The target was FliW, a flagellar assembly factor from Paenibacillus. Its site ran from an exposed strand edge, across a patch of aromatic and aliphatic side chains, to a helix near the C-terminus, with many acidic residues along the way. The starting binder, a 73-residue miniprotein, covered it with a pair of strands and a pair of helices. Nothing here was measured: the structures were predicted, and every effect on binding was a computed judgment of the modelled interface.

Target sequence: MRINTLALGEIEYTEEEVLTFPNGIPGFEEYTRFLIIGRGEAFSYLQSLEDEGISFVILNPFDIYRAYEFELSQEDQDELEIRSEEGIEIWSIVTLGKQPEQYTVNLMGPLVVNTVSCLGKQVVLHHSPYGTKHSLVELIANSKEGE

Starting binder: GSDEDDVVLVIERVEDENGRVVKYIIRARRNVPRGEVGRVRRRVMSLRDWLDQLAKQDPELARRLRRRLGLDQ

Here is the predicted structure of the unmutated complex.
């Protein structure tokens, strides 16, 4: 199957690669079917299959901030049909700015994906120390101490 | 690279005194013993590897970030 995207042009995908976000993403609740494109790259994309212009820049937050840690409730695990740790992916939405110092990462709202069930959800970490606009540069600086 | 710490994404069960699961904790851990194979084993990129991947996507951005972070060669 093929889809045109504003971010990446035409891409080819299989039905097994399609993720369902049953509740969408806050602010974009009507979009429930997505692809993750560019796994293994520094930035990846969460691309809507329902609107070629709806795409989120994402990254694996543990690649740039090793101290990241959060709890996943039983309710979230039930909703994602998590039966084991296999196939679980964690992504954070990145907001780009004019300069790298303005790039932010949403650590309060990680995207949790179960690739076994092909389900995803943006989980909101209400009781964490994290916000929605952490500086990417500052997160990387903290991770530098871990190298 | 081959010098990657064995850093993996781990899902840990937290149980109450009756053995009921009350939450799961998701975090990165170093040097996880191989005997804990039932946990998530997704390797986490080193910062250098992450910046090397970024350089393939956007070499100017990678250069600016390295300079900003004091990581330029």
């Amino acid at each position: 199957m093929r889809i045109n995207t504003l971010a990446l042009g035409e891409i080819e995908y299989t039905e097994e690669e399609v993720l369902t976000f049953p509740n969408g993403i806050p602010g974009f609740e009507e979009y429930t079917r997505f692809l993750i494109i560019g796994r293994g790259e520094a930035f990846s994309y969460l691309q809507s299959l329902e609107d070629e212009g709806i795409s989120f820049v994402i990254l694996n937050p543990f690649d740039i901030y090793r101290a990241y840690e959060f709890e996943l409730s039983q309710e979230d695990q039930d909703e994602l049909e998590i039966r084991s740790e296999e196939g679980i992916e964690i992504w954070s939405i990145v907001t780009l700015g004019k300069q790298p110092e303005q790039y932010t990462v949403n650590l309060m709202g990680p995207l949790v994906v179960n690739t076994v069930s092909c389900l995803g959800k943006q989980v909101v970490l209400h009781h964490s120390p994290y916000g929605t606009k952490h500086s990417l540069v500052e997160l990387i600086a903290n991770s530098k101490e871990g190298e | 690279g081959s010098d990657e710490d064995d850093v993996v994404l781990v899902i840990e069960r937290v149980e109450d005194e009756n053995g009921r699961v009350v939450k799961y904790i998701i975090r990165a851990r170093r040097n996880v013993p191989r005997g804990e194979v039932g946990r998530v084993r997704r390797r986490v990129m080193s910062l250098r590897d992450w910046l090397d991947q970024l350089a393939k996507q956007d070499p100017e951005l990678a250069r600016r970030l390295r300079r900003r972070l004091g990581l330029d060669q």

The first mutant, I11K/A28W/R39K/L61M, was predicted to be harmful and was discarded. It could not be placed reliably on FliW, leaving only the old contacts to interpret. Binder Ile11 had rested against target Glu85 and Ile88, Ala28 against Phe62, and Leu61 against Pro100 and Tyr103, while Arg39 was peripheral. A charge beside an isoleucine or a tryptophan in an alanine's space could each have been disruptive.

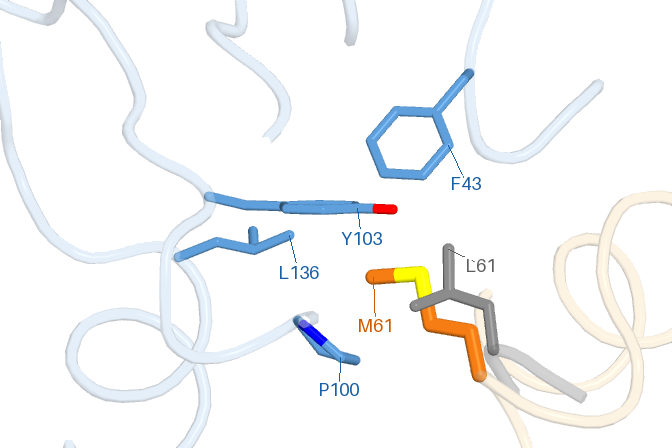
L61M near target Phe43, Pro100, Tyr103 and Leu136, with the old side chain gray, the new one orange and target residues blue. These views use one predicted model apiece and draw its polar contacts as dashes; some don't hold up in repeat predictions, and the text doesn't count them.

V7W strengthened the modelled interaction and became the incumbent. This position in the binder's first strand lay against target Arg66 both before and after. An indole offers an arginine a much broader face than valine does, and may add a cation–π interaction, which plausibly accounted for the gain.

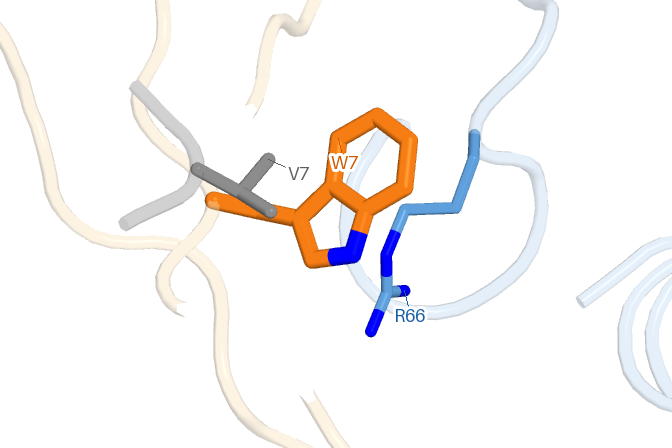
V7W beside target Arg66.

Predicted affinity rose with R64V, which was added to the incumbent. In the binder's second helix, Arg64 had touched target Pro100 and formed a salt bridge with Glu101. Valine gave up the ion pair, kept Pro100 and picked up Val137. A compact nonpolar side chain apparently suited that spot better than a long, charged one.

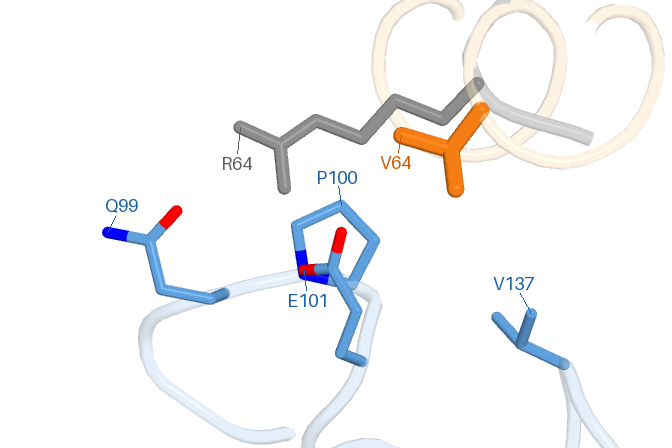
R64V with target Gln99, Pro100, Glu101 and Val137.

D3W/E60V/L65D was strongly disfavored by the calculation and was dropped. None of the new side chains held a stable contact. Binder Asp3 had been marginal and Glu60 had touched target Pro100, but Leu65 had sat against Val137 and Ile140. Putting a carboxylate on that hydrophobic surface was the likeliest cause, particularly as binder Val64 and Arg68 also lost hold of target Val137.

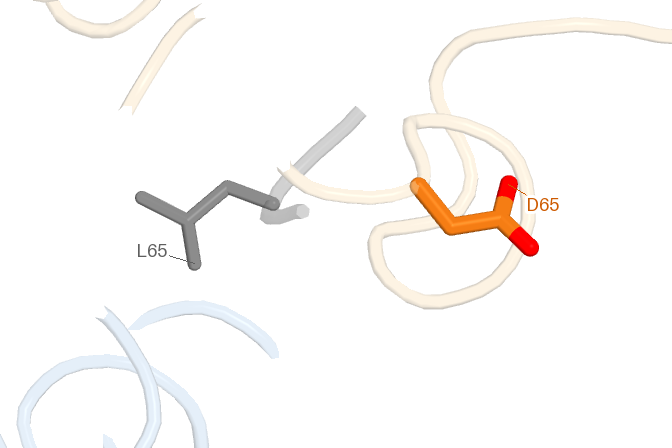
L65D, with the old binder superposed on the new pose and no target residue near enough to draw.

With I26M/L54K/L61I the modelled interaction became much weaker, and the incumbent stayed. Binder Met26 preserved the backbone hydrogen bond to target Phe70 and the contacts with Leu72 and Ile90, but no longer reached Phe62. In the helices, binder Ile61 lost target Phe43, and Lys54 brought a charge against Ala42 and Phe43. The lysine looked chemically least at home, though its effect was not isolated.

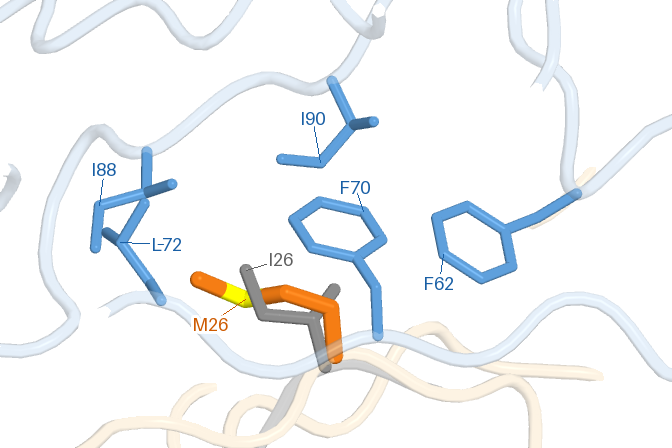
I26M among target Phe62, Phe70, Leu72, Ile88 and Ile90.

Y24M/R42M/L54F/L69N lowered predicted affinity sharply and was rejected. Binder Met24 kept the strand pairing with target Leu72 but lost the tyrosine's reach to Glu85. Binder Met42 lacked the arginine's hydrogen bond to the target Ile88 backbone, and Phe54 met the same partners as the leucine had. Binder Asn69 traded side-chain packing against target Ile140 and Lys144 for a backbone hydrogen bond to Lys144. The cost may have been spread over several sites.

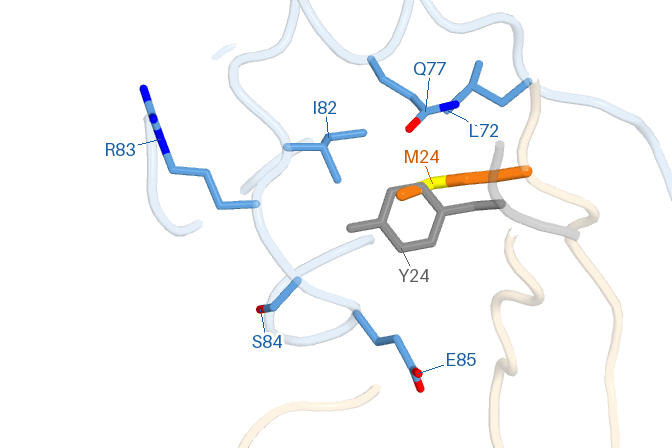
Y24M with target Leu72, Gln77, Ile82 and Glu85.

R68K was predicted to be harmless but brought no gain, so the arginine remained. The binder's lysine still lay against target Val137, while the salt bridge to Glu138 disappeared. That ion pair therefore seemed dispensable, and the aliphatic stem common to both side chains may have been the useful part.

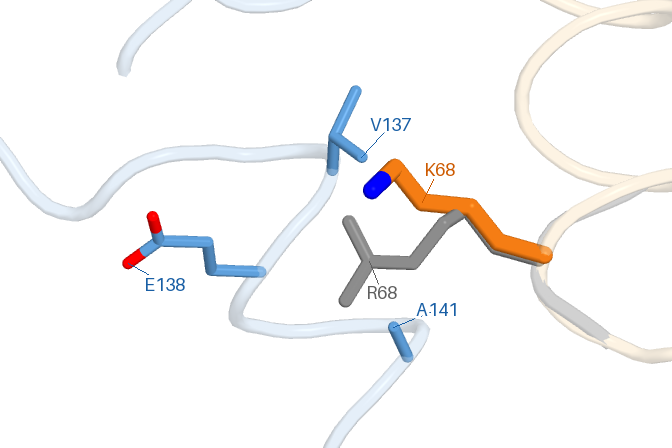
R68K near target Val137, Glu138 and Ala141.

The calculation heavily disfavored E4V/K23F/S46T/E60Y, and it was set aside. Binder Phe23 still touched target Glu71 but could not replace the lysine's salt bridge. Binder position 4 stayed out of contact, position 46 only grazed target Arg66, and Tyr60 stayed on Pro100. The lost charge pair on the strand was the clearest change, although it hardly explained so large a drop with certainty.

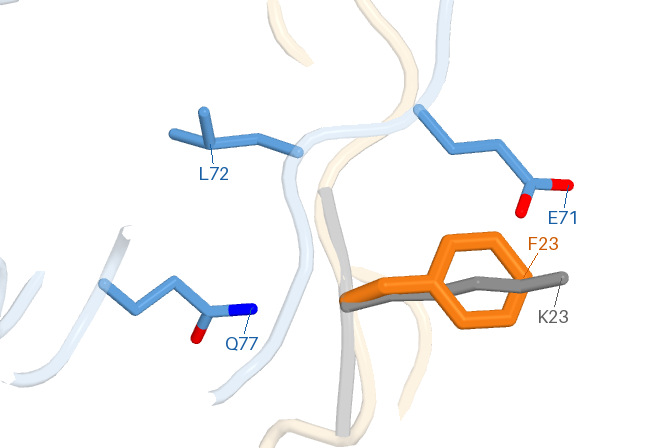
K23F beside target Glu71, Leu72 and Gln77.

Predicted affinity fell for R13K/L65F/R68E, leaving the incumbent in place. Binder Lys13 lost the arginine's salt bridge to target Glu85. Binder Phe65 spread onto target Pro100, Tyr103 and Leu136 while retaining Val137 and Ile140, so wider contact was not enough to carry the mutant. Binder Glu68 placed a negative charge near target Glu101, a repulsion that could explain why this mutant suffered when R68K had not.

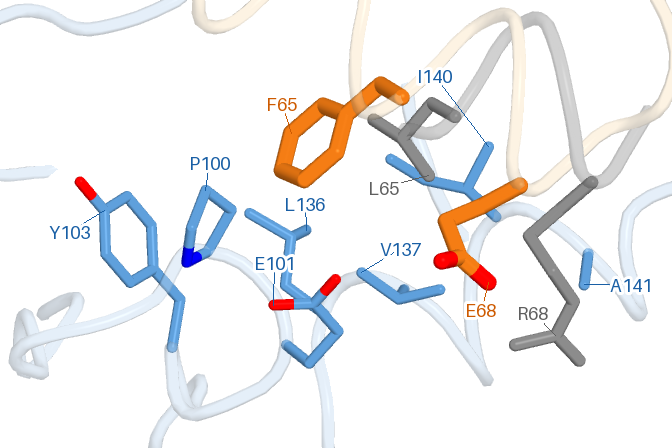
L65F and R68E with target Pro100, Glu101, Tyr103, Leu136, Val137 and Ile140.

D3Y/R27K/E60L left the modelled interaction essentially unchanged and was not adopted. Binder Tyr3 made no lasting contact, Lys27 took the arginine's place against target Glu69, and Leu60 still touched Pro100. Binder positions 3 and 60 thus appeared fairly permissive, adding to the suspicion that L65D and K23F had driven the earlier losses.

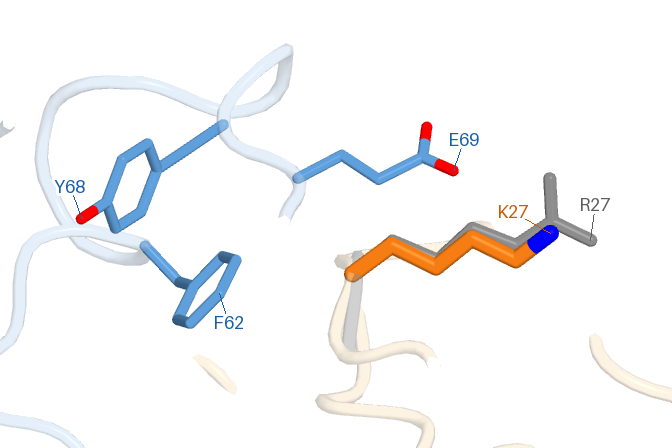
R27K near target Phe62, Tyr68 and Glu69.

I25F/I26L/L54I was neutral in the calculation, and the incumbent stood. Binder Phe25 extended from target Glu69 to Phe70 and Glu71, and Ile54 kept Ala42 and Phe43. Binder Leu26 maintained the strand pairing but lost target Phe62, just as methionine had. Unless Phe25 was compensating, that loss alone was unlikely to explain the I26M/L54K/L61I result, which pointed instead toward the helical substitutions.

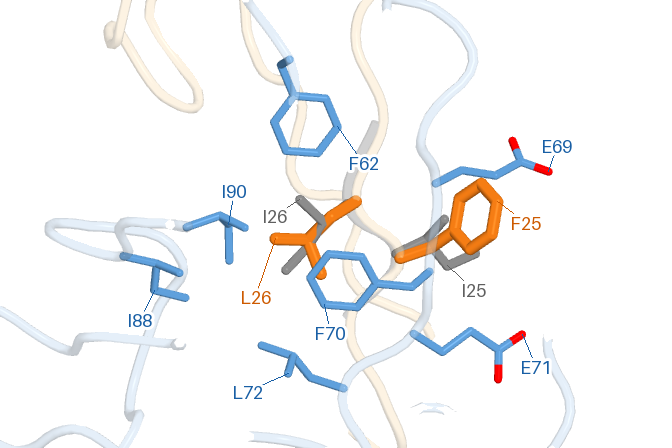
I26L and I25F with target Phe62, Glu69, Phe70, Glu71, Leu72 and Ile90.

R27H/L47I/W50F/Q53A was predicted to be helpful, and all four substitutions were carried forward. Binder His27 stayed against target Glu69. In the first helix, binder Phe50 retained target Ala42, Asp63, Ile64 and Ile140 but lost the tryptophan's hydrogen bond to the Ala42 backbone. Binder Ala53 kept Ala42 and released Glu41, while Ile47 withdrew from target Ile140. Smaller side chains may have let the helix settle more comfortably, but the contacts, mostly losses, did not explain the gain.

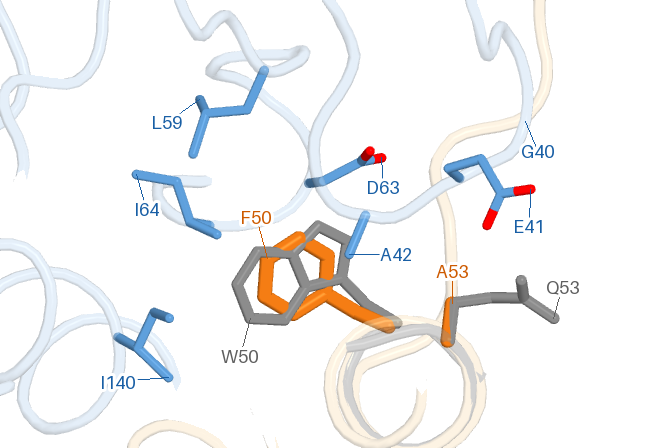
W50F and Q53A near target Glu41, Ala42, Asp63, Ile64 and Ile140.

The modelled interaction grew stronger with V22L/E36R/V40S, which became the incumbent. Binder Leu22 only brushed target Gln74 and Gln77, as valine had. Binder position 36 had no persistent partner in either form, and Ser40 lost a faint contact with target Glu85 and Glu86. The contacts offered no explanation, though a shift in the binder's conformation or a more positive charge near this acidic target might have contributed.

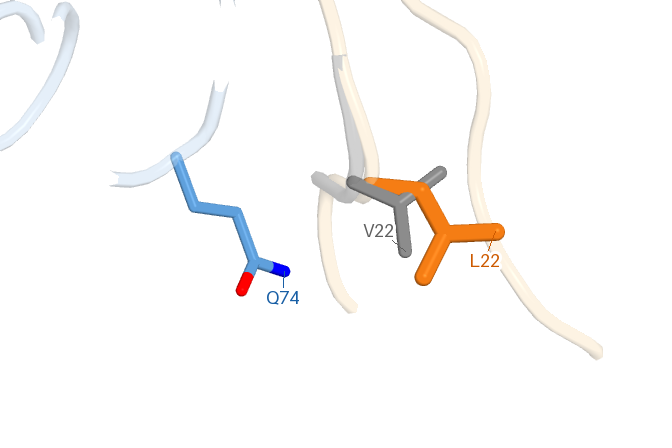
V22L beside target Gln74.

Y24H/L65F/L69F was predicted to be very harmful and was not kept. Binder His24 held the backbone pairing with target Leu72 and hydrogen-bonded to Gln77, but gave up Ile82, Ser84 and Glu85. The nearby salt bridge from binder Lys23 to target Glu71 also vanished. Binder Phe65 again spread widely, while Phe69 kept target Ile140 and exchanged Lys144 for Val137 and Ala141. Both the reduced coverage at position 24 and crowding by the two new rings were plausible causes.

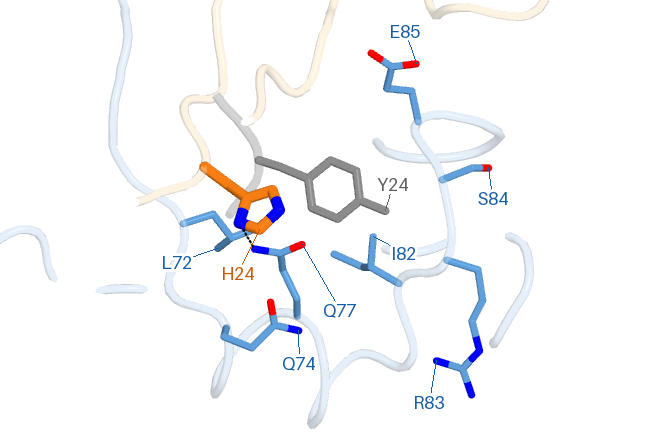
Y24H with target Leu72, Gln77, Ile82, Ser84 and Glu85.

M45K made no appreciable difference to predicted affinity, so methionine was retained. The binder's lysine preserved the backbone hydrogen bonds to target Asp63 and Arg66, and added a salt bridge to Asp63 and hydrogen bonds to the Gly40 and Glu41 backbone. Those additions may only have repaid the cost of stripping water from the charge, with the main chain doing the real anchoring.

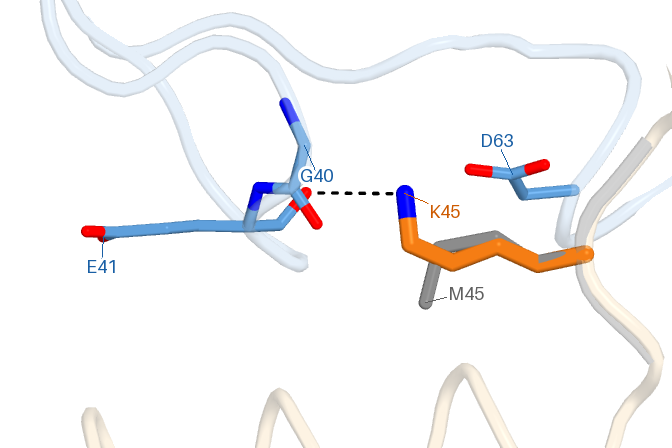
M45K near target Gly40, Glu41 and Asp63.

For W7Y/R13H/Q57V/L69W, predicted affinity fell steeply, and the incumbent was unchanged. Binder Tyr7 still lay against target Arg66, and His13 formed a hydrogen bond to Glu85. Binder Trp69 kept target Ile140 and Lys144 and added a hydrogen bond to the Ile140 backbone. Binder Val57, however, lost all of the glutamine's contacts, including hydrogen bonds to the target backbone at Ala42 and Phe43. Leaving that loop unpartnered was the most evident defect, though the bulky tryptophan could have shared the blame.

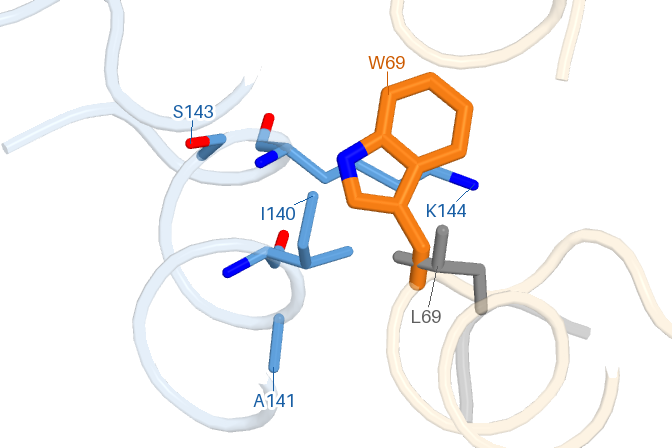
L69W with target Ile140, Ala141, Ser143 and Lys144.

W7V/I11L/L22V/I25V greatly weakened the modelled interaction and was discarded. Binder Val7, Leu11 and Val25 kept their respective target partners, Arg66, Glu85 with Ile88, and Glu69, while Val22 remained marginal. Elsewhere the salt bridge from binder Asp5 to target Arg66 was lost. The mutant undid V7W, which had helped on its own, so the missing indole probably explained part of the drop; the contacts said little about the rest.

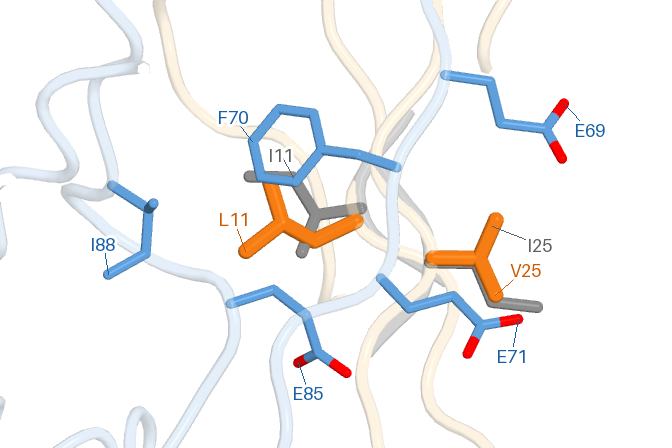
I11L and I25V near target Glu69, Phe70, Glu71, Glu85 and Ile88.

The best design overall was the incumbent established by V22L/E36R/V40S. It carried V7W/V22L/R27H/E36R/V40S/L47I/W50F/Q53A/R64V relative to the start, and the calculation favored it by a wide margin, with a confidently predicted interface.

Final binder: GSDEDDWVLVIERVEDENGRVLKYIIHARRNVPRGRVGRSRRRVMSIRDFLDALAKQDPELARVLRRRLGLDQ

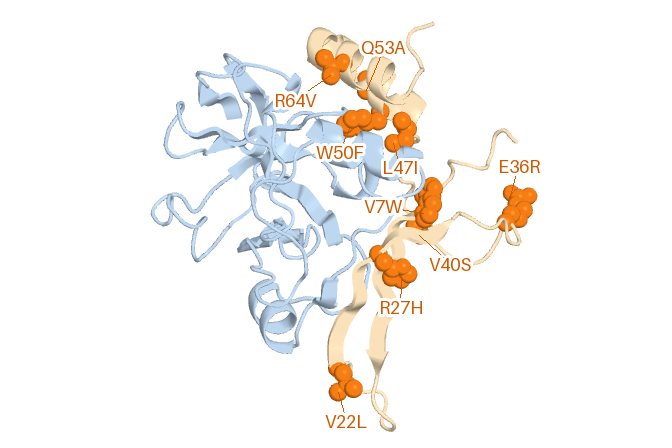
The final complex, with the target pale blue, the binder pale orange and side chains that differ from the start shown as orange spheres.

On the strand side, the predictions favored a binder that paired its backbone with target Phe70 and Leu72 through positions 26 and 24. Binder position 26 suited a branched aliphatic side chain against target Leu72 and Ile90, and position 24 a tyrosine reaching from target Gln77 to Glu85. Binder Lys23 complemented target Glu71, and the backbone at position 45 anchored target Asp63 and Arg66. Tryptophan at binder position 7, against target Arg66, was one of the two individually demonstrated gains in predicted affinity.

The other was valine at binder position 64, against target Pro100 and Val137, and it typified the helical side. There the predictions favored moderately sized hydrophobic residues: binder Phe50 over target Ala42, Ile64 and their neighbors, leucine or isoleucine at 54 against target Phe43, and leucines at 61, 65 and 69 along the surface from target Pro100 to Ile140. Binder Gln57 supplied the polar complement to the target's Ala42–Phe43 backbone.

The disfavored designs suggested avoiding charges at binder positions 54 and 65, an acid at 68 near target Glu101, aromatic bulk at 65 and 69, and the loss of Lys23, Tyr24 or Gln57. Those cautions were inferences, since each came from mutants with several substitutions. Exposed salt bridges were no reliable route to higher predicted affinity, which responded better to well-fitted nonpolar side chains on an intact framework of backbone hydrogen bonds.